Scientist: How does an antibody grip a site where greasy side chains sit among charges, and a helix lies beside a strand with backbone groups available for hydrogen bonding? That is the problem posed by this acylphosphatase from Phycisphaerae.

The target is: MSSGKVRRSTSFHGRVQGVGFRATVQSIARMHRVSGWVRNEADGSVRCIAEGIGTDLDAFHDAILVRMDAFVTSYRSSESEASDEYRAFVIRD

The starting Fv, numbered sequentially along each chain, is: VH: EVQLQQSGAELVRPGASVKLSCTASGFNLLIGAMHWVKQRPEQGLEWIGRIEFYDGGTEYDPSFQGKATITADTSSNTAYLELSSLTSEDTAVYYCTRKKIKQDGFRYYWGQGTSVTVSS VL: DIQMTQSPASLSASVGETVTITCRASGNIYNEVAWYQQKQGKSPQLLVYNANILADGVPSRFSGSGSGTQYSLKINSLQPEDFGSYYCQHWPGGGPWTFGGGTKLEVK

Backbone model:
């Protein structure tokens, strides 16, 4: 099970805090086969950890940008081996 | 390939209307907005407004309310700028521009510009 | 509505010189500033965003700085290809956009 699953860490930069970003990401995650979390960072960015297969992660990322493009100036993503530790998609602090 | 291709030059009479197009390739159909920018001969840049592809929402600079109408067809990834009641002050190059967010940054892609000449 | 007052309107300089172009915003814009270069007959190209971040492919001789209401674009050691027009822009993401009046940079 889970062959082809990856872990994607994405930091979103821009006017991304205080605009409903985390709530929007969590709402979108319910419509995609992804698990993980989203959190505000001290530097003003929003960090998202998501696990799933690559095409599901790509669709999730695009859905975030469909809703939040006006607030985002850049992102940085990296991938690693999925931990399979997440059961849902939640907001963290 | 990422690009914005604008419609061709227009020579029009005062009082007429014109509809310009800007077709994007290499963008997600629903992500972001198309912005329109006016540049009169040897003058600066003026923001006209934008349309969001996701929901069709528009915003205009107040000086273009009633002059400009921005629409889009998301199925063809095309935005339109209609200019009404043309006068000599509408003679300009009109640019479309659209953001593409990338790893570690972004770029605004600009169309080549459409020249509109209003002449009696 | 934020207004951007750009100066100077024109500037003459020689290759190898360092020049600075400034923009003043009518209120605090929290580093939401972009700078563009426009060469004759071409569309504008982004140089700097968020006041001090170079866009992809922009030479390091360009730099942006400032905070609050005062922002600057600096071009170190001008090259022949740097002559043209420069614009600042208040860039709050999706808009509304406000451009400065522009600076025409000409060879002395």
């Amino acid at each position: 099970m889970s062959s082809g699953k990856v872990r994607r860490s994405t930091s979103f930069h821009g006017r991304v805090q205080g605009v409903g970003f985390r709530a929007t990401v969590q709402s979108i995650a319910r419509m995609h086969r992804v698990s993980g979390w989203v959190r505000n960072e001290a530097d003003g960015s929003v960090r998202c950890i998501a696990e799933g297969i690559g095409t599901d992660l790509d669709a999730f990322h695009d859905a975030i940008l469909v809703r939040m493009d006006a607030f985002v100036t850049s992102y940085r993503s990296s991938e690693s081996e999925a931990s399979d530790e997440y059961r849902a998609f939640v907001i963290r602090d | 390939e990422v690009q914005l291709q604008q419609s061709g030059a227009e020579l029009v009479r005062p009082g007429a209307s014109v509809k310009l197009s800007c077709t994007a390739s290499g963008f997600n159909l629903l992500i972001g907005a198309m912005h329109w920018v006016k540049q009169r001969p040897e003058q600066g840049l003026e923001w006209i407004g934008r349309i969001e592809f996701y929901d069709g929402g528009t915003e205009y600079d107040p000086s273009f309310q009633g002059k400009a109408t921005i629409t889009a067809d998301t199925s063809s990834n095309t935005a339109y700028l209609e200019l009404s009641s043309l006068t000599s002050e509408d003679t300009a190059v009109y640019y479309c521009t659209r953001k593409k967010i990338k790893q570690d940054g972004f770029r605004y892609y600009w169309g080549q510009g459409t020249s509109v000449t209003v002449s009696s | 509505d934020i207004q951007m007052t750009q100066s100077p309107a024109s500037l003459s300089a020689s290759v190898g010189e360092t020049v600075t172009i400034t923009c003043r915003a009518s209120g605090n814009i929290y580093n939401e500033v972009a700078w563009y270069q426009q060469k004759q007959g071409k569309s504008p190209q982004l140089l700097v965003y968020n006041a001090n971040i170079l866009a992809d492919g922009v030479p390091s001789r360009f730099s942006g700085s400032g905070s609050g209401t005062q922002y600057s674009l600096k071009i170190n050691s001008l090259q022949p290809e740097d002559f043209g027009s420069y614009y600042c822009q208040h860039w709050p993401g999706g808009g509304p956009w406000t451009f400065g009046g522009g600076t025409k940079l000409e060879v002395k």

Colleague: Heavy CDR-H1 and CDR-H2 cover the helix, CDR-H3 follows the strand, and the light chain reaches target Arg15, Ala70 and Thr73. All structures and binding outcomes here come from computation, not measurement.

Scientist: Light Glu32 in CDR-L1 forms a salt bridge with target Arg15. Will Glu32Ile let the modelled binder engage more strongly?

Colleague: No, less strongly, by prediction. Isoleucine only grazes the arginine, and the missing charge pair probably explains the loss.

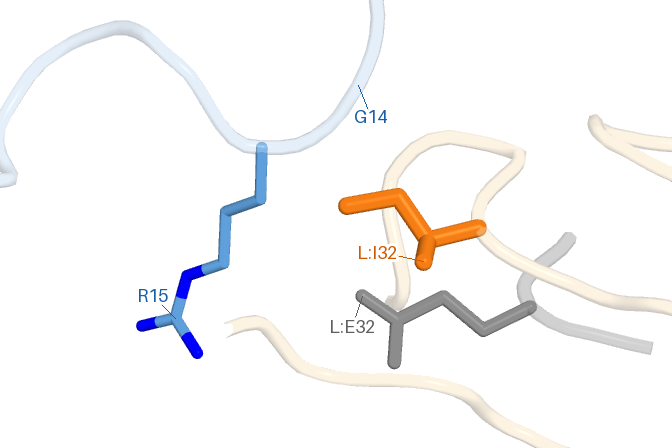
Light Glu32Ile is shown by target Gly14 and Arg15, with the old side chain gray, the new orange and the target blue. Only one of the repeated predictions is pictured each time, with dashes for its possible hydrogen bonds; the description keeps to bonds found in a majority of the models.

Scientist: Heavy Tyr54 rests on target Val66 and Arg67, and light Gly94 shares a backbone hydrogen bond with target Ala70. Suppose heavy Tyr54Leu/light Gly94Phe were present. Would you expect a poorer binder?

Colleague: Yes, a poorer one is predicted. Leucine keeps only Val66, phenylalanine replaces the hydrogen bond with packing, and heavy Asp104 stops packing against target Arg76. Losing tyrosine's broad ring may matter, but neither edit is isolated.

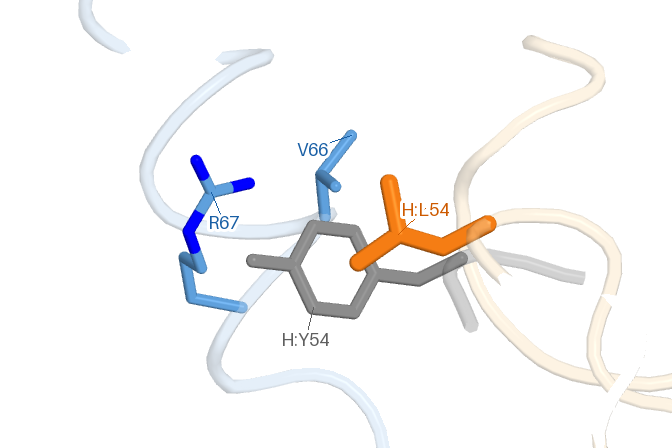
Heavy Tyr54Leu is shown with target Val66 and Arg67.

Scientist: Heavy Leu30 leans on target Val66, while heavy Gly32 and Ala33 skim target Asp69. Does heavy Leu30Ile/Gly32Leu/Ala33Pro weaken the computed interaction?

Colleague: Yes, it weakens it, and no reliable pose emerges. Added bulk and a rigid proline might distort CDR-H1.

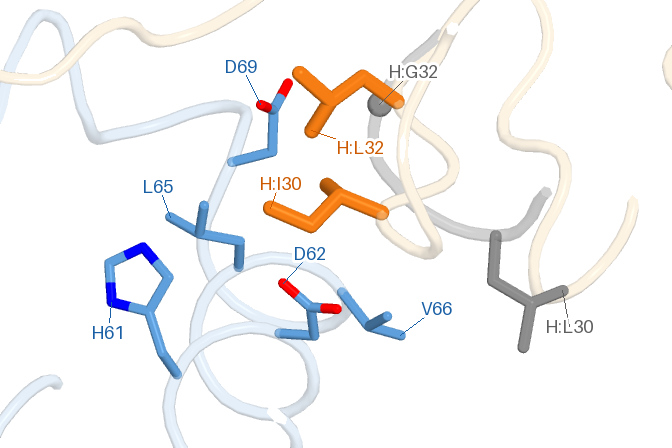
Heavy Leu30Ile/Gly32Leu is laid onto the earlier pose beside target His61, Asp62, Leu65, Val66 and Asp69.

Scientist: Back at light Gly94, hydrogen-bonded to target Ala70, will Gly94Leu alone strengthen predicted binding?

Colleague: No, it is expected to bind about as strongly. Leucine packs against Ala70 instead, while heavy Ile31 and Asp104 lose packing on target Asp62 and Arg76, respectively. Gains and losses may cancel, and the start remains the running best.

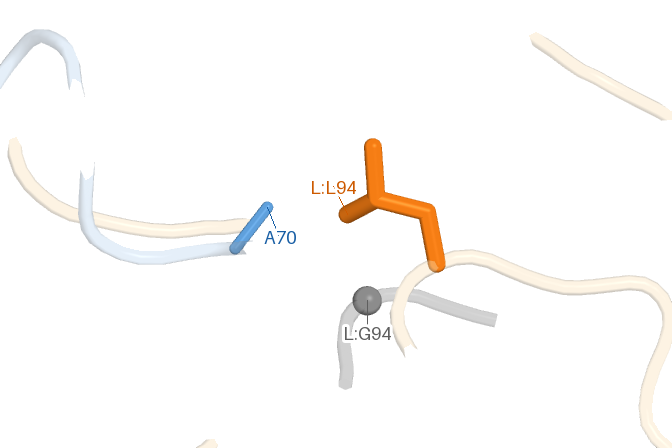
Light Gly94Leu appears beside target Ala70.

Scientist: Heavy Phe106 and light Trp91 both press on target Thr73, and heavy Gly57 has no stable contact. With heavy Gly57Asn/Phe106Met and light Trp91Phe, would the modelled binder be poorer?

Colleague: No, it is predicted to be better, and becomes the running best. Methionine holds Thr73, light Phe91 only brushes it, and asparagine finds no partner. Less bulk around the threonine may fit better, though no single edit can take the credit.

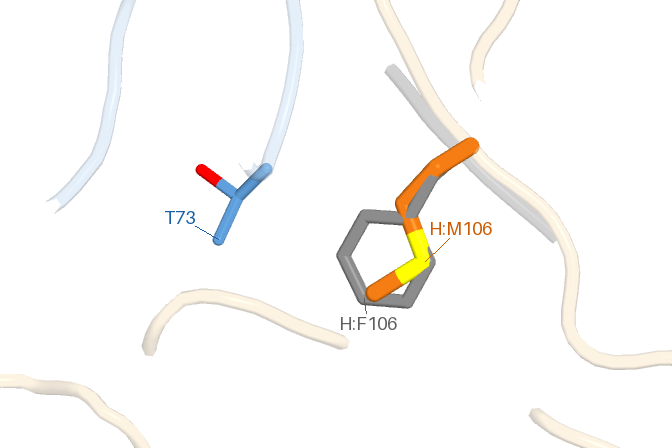
Heavy Phe106Met appears beside target Thr73.

Scientist: Heavy Tyr108 in CDR-H3 makes no lasting target contact. Does Tyr108Met weaken the predicted interaction?

Colleague: No, it is essentially unaffected. Methionine makes none either, which probably explains that. Tyrosine stays.

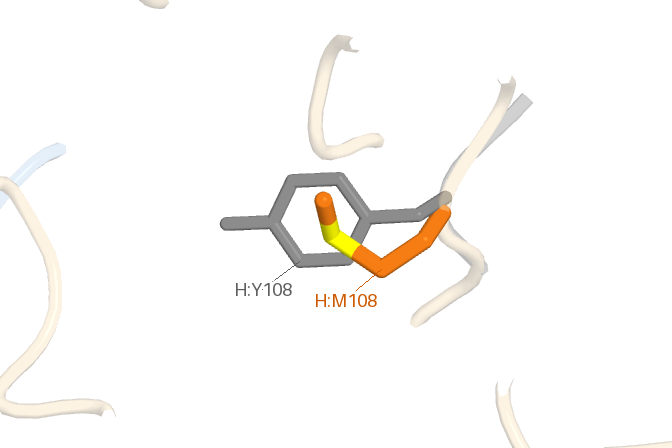
Heavy Tyr108Met is shown with no target residue near enough to draw.

Scientist: Heavy Lys99 forms a salt bridge with target Asp69 and hydrogen-bonds to the backbone of target Asp69 and Val72. Heavy Leu30 meets target Val66, and heavy Lys102 grazes target Tyr75. Will heavy Leu30Phe/Lys99Tyr/Lys102Arg strengthen modelled binding?

Colleague: No, the variant is predicted to engage far less strongly. It has no dependable pose. Tyrosine cannot supply lysine's charge, a plausible cause, though the other edits may contribute.

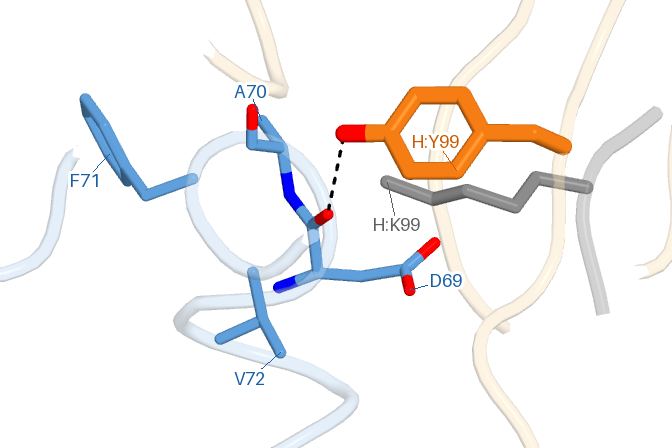
Heavy Lys99Tyr is drawn with target Asp69, Ala70, Phe71 and Val72.

Scientist: Heavy Ile31 nestles against target Leu65, Val66 and Asp69, heavy Lys102 grazes target Tyr75, and light Pro92 has no regular partner. Suppose heavy Ile31Tyr/Lys102Arg and light Pro92Tyr were present. Would you expect a poorer binder?

Colleague: Yes, a far poorer one by prediction, again without a trustworthy pose. A ring may crowd the helix, or losing proline may reshape CDR-L3. Heavy Lys102Arg also appears in the previous variant, so it remains a suspect.

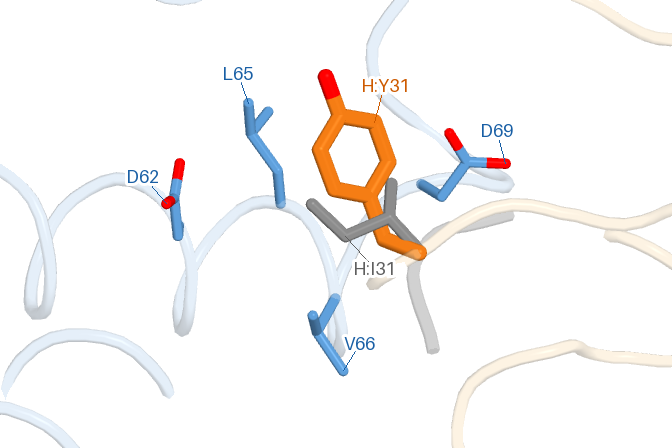
Heavy Ile31Tyr is drawn with target Asp62, Leu65, Val66 and Asp69.

Scientist: Take heavy Lys102 alone, with its glancing contact on target Tyr75. Does Lys102Tyr weaken the computed interaction?

Colleague: No, it is about the same, so lysine stays. Tyrosine skims target Ser74 and Tyr75, and heavy Asp104 loses its packing on target Arg76. Neither side chain at heavy position 102 seems to contribute much.

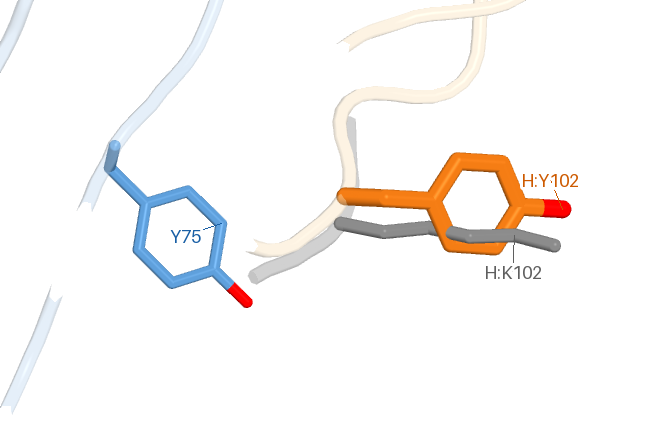
Heavy Lys102Tyr appears beside target Tyr75.

Scientist: Heavy Lys99 holds target Asp69 and Val72, while light Tyr49, in the framework, has no steady contact. Will heavy Lys99Arg/light Tyr49Thr let the modelled binder engage more strongly?

Colleague: No, far less strongly, by prediction. Yet arginine keeps the salt bridge and hydrogen bonds, and threonine gains no contact, so the contacts don't explain it. Arginine might fit awkwardly, or the tyrosine might support the loops.

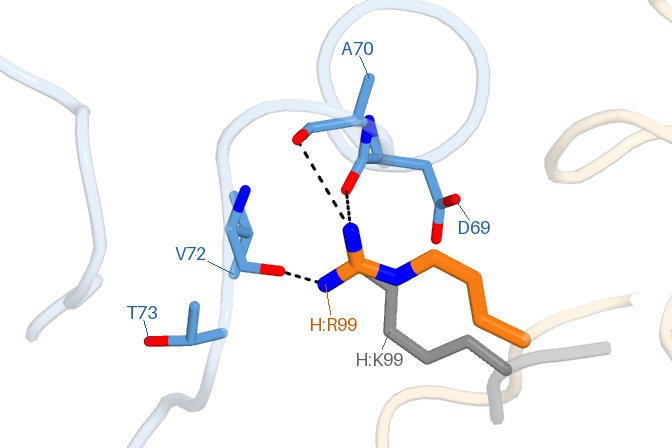
Heavy Lys99Arg is shown with target Asp69, Ala70, Val72 and Thr73.

Scientist: Heavy Ile101 sits against target Asp69, Val72, Ser74 and Tyr75, and light Tyr30 lacks a stable partner. Would heavy Ile101Val/light Tyr30Arg make a poorer predicted binder?

Colleague: No, a better one, and both edits join the running best. Valine keeps those contacts except Asp69, arginine has no consistent contact, and heavy Gln103 stops packing on target Tyr75. The smaller valine may settle more easily between helix and strand, but the contacts don't establish which edit helps.

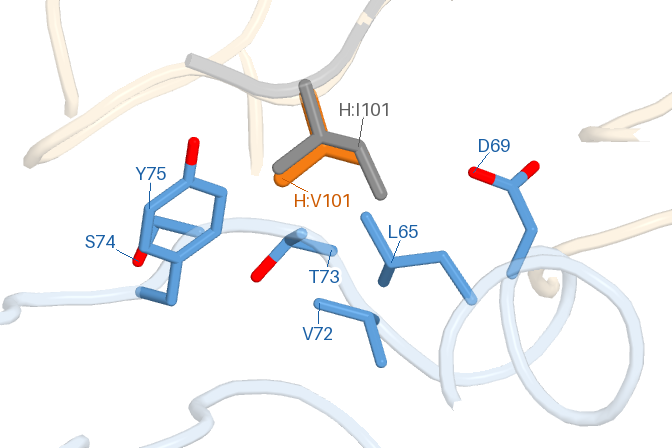
Heavy Ile101Val is drawn among target Leu65, Asp69, Val72, Thr73, Ser74 and Tyr75.

Scientist: Light Gly93 in CDR-L3 just reaches target Ala70. Does Gly93Pro weaken the modelled interaction?

Colleague: No, the predicted interaction tightens, and the edit is kept. Proline lies against target Arg15, Ala70 and Phe71. Its ring probably adds nonpolar contact while stiffening a glycine-rich loop.

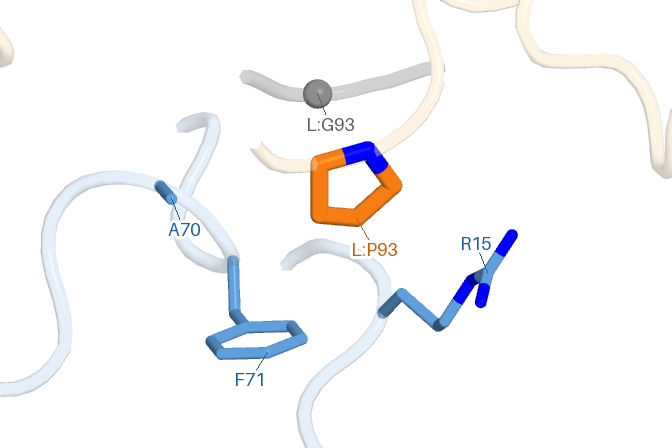
Light Gly93Pro is shown with target Arg15, Ala70 and Phe71.

Scientist: In CDR-H2, heavy Glu52 brushes target Ala70, and heavy Phe53 has no lasting contact. Will Glu52Tyr/Phe53Pro strengthen computed binding?

Colleague: No, it is expected to bind less strongly. Contacts at both positions are unchanged, but heavy Leu30 loses its packing on target Val66, suggesting a disturbance that spreads to the neighbouring loop.

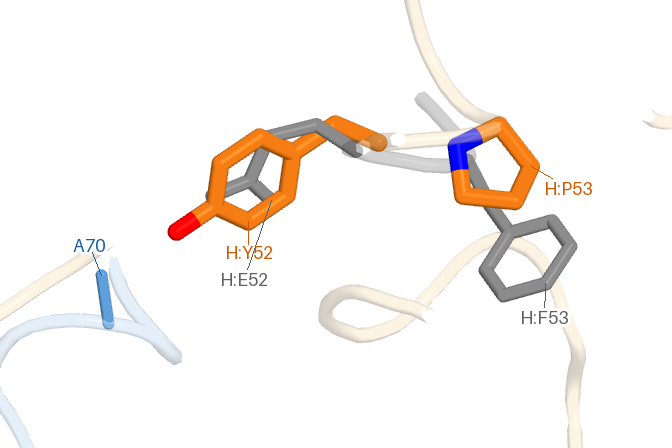
Heavy Glu52Tyr/Phe53Pro appears with target Ala70.

Scientist: Light Gly94 now only grazes target Ala70. Suppose Gly94Leu were present beside the new proline. Would the predicted binder be poorer?

Colleague: No, about as good as before. Leucine now rests on target Phe71, perhaps gaining no more than it costs in backbone freedom. Glycine stays.

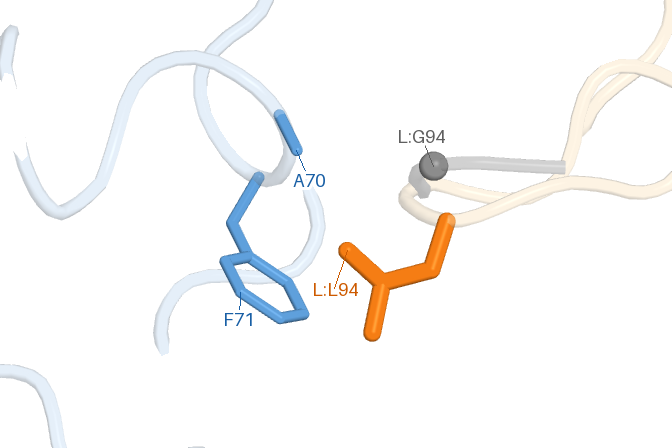
Light Gly94Leu is drawn with target Ala70 and Phe71.

Scientist: Heavy Asp55 has no stable partner, and light Gly94 still grazes target Ala70. Does heavy Asp55Asn/light Gly94Leu weaken the computed interaction?

Colleague: No, it is essentially unaffected, and neither edit is kept. Asparagine finds no partner, leucine covers target Ala70 and Phe71, and heavy Ile31 loses target Asp62. Again the extra packing seems to bring no net benefit.

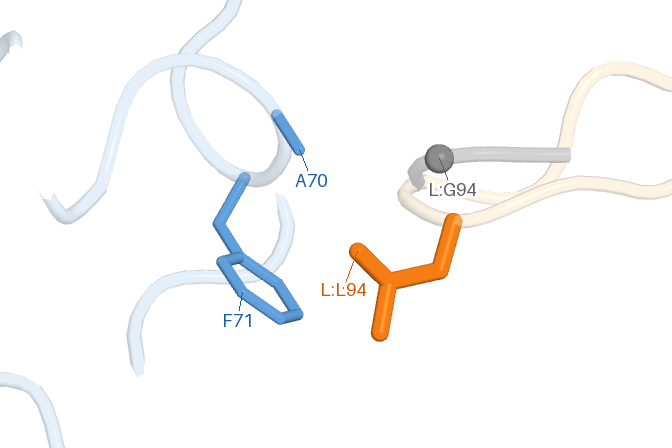
Light Gly94Leu in this variant is shown beside target Ala70 and Phe71.

Scientist: Which design comes out best overall?

Colleague: The one carrying heavy Gly57Asn/Ile101Val/Phe106Met and light Tyr30Arg/Trp91Phe/Gly93Pro. It is predicted to bind far better than the start, with a confidently modelled interface.

Its sequence is: VH: EVQLQQSGAELVRPGASVKLSCTASGFNLLIGAMHWVKQRPEQGLEWIGRIEFYDGNTEYDPSFQGKATITADTSSNTAYLELSSLTSEDTAVYYCTRKKVKQDGMRYYWGQGTSVTVSS VL: DIQMTQSPASLSASVGETVTITCRASGNIRNEVAWYQQKQGKSPQLLVYNANILADGVPSRFSGSGSGTQYSLKINSLQPEDFGSYYCQHFPPGGPWTFGGGTKLEVK

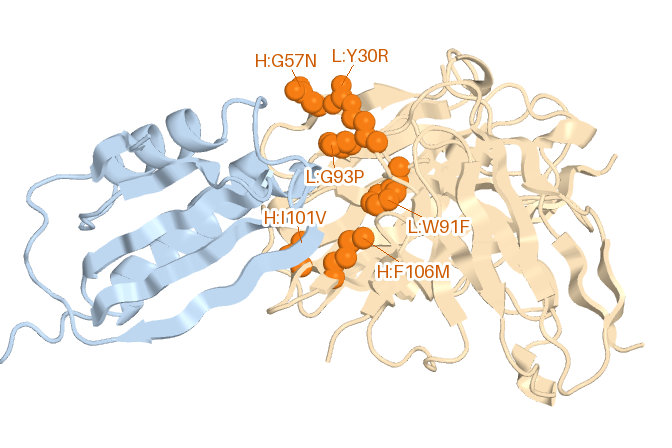
The final complex shows the target pale blue, the binder pale orange and side chains differing from the start as orange spheres.

Scientist: So what does this target want from a binder?

Colleague: The predictions favor compact packing surrounded by matched charges. Heavy Lys99 pairs with target Asp69, heavy Asp104 with target Arg76, and light Glu32 with target Arg15. Heavy Leu30, Ile31 and Tyr54 give the helix nonpolar cover around target Val66. Along the strand, heavy Gln103 and Asp104 hydrogen-bond to the target backbone, small heavy Val101 tucks in, and flexible heavy Met106 and polar light Asn50 meet target Thr73. Light Pro93, against target Arg15, Ala70 and Phe71, is the one gain traceable to a single edit. Light Arg30 ends up near the like-charged target Arg15, so its own value is uncertain.

The predictions disfavor swapping light Glu32 for a greasy residue. They also argue against bulkier CDR-H1 residues, replacing heavy Lys99 or Tyr54, and proline at heavy position 33 or 53, though those warnings come from combined edits. Enlarging light Gly94 adds contact without improving predicted binding.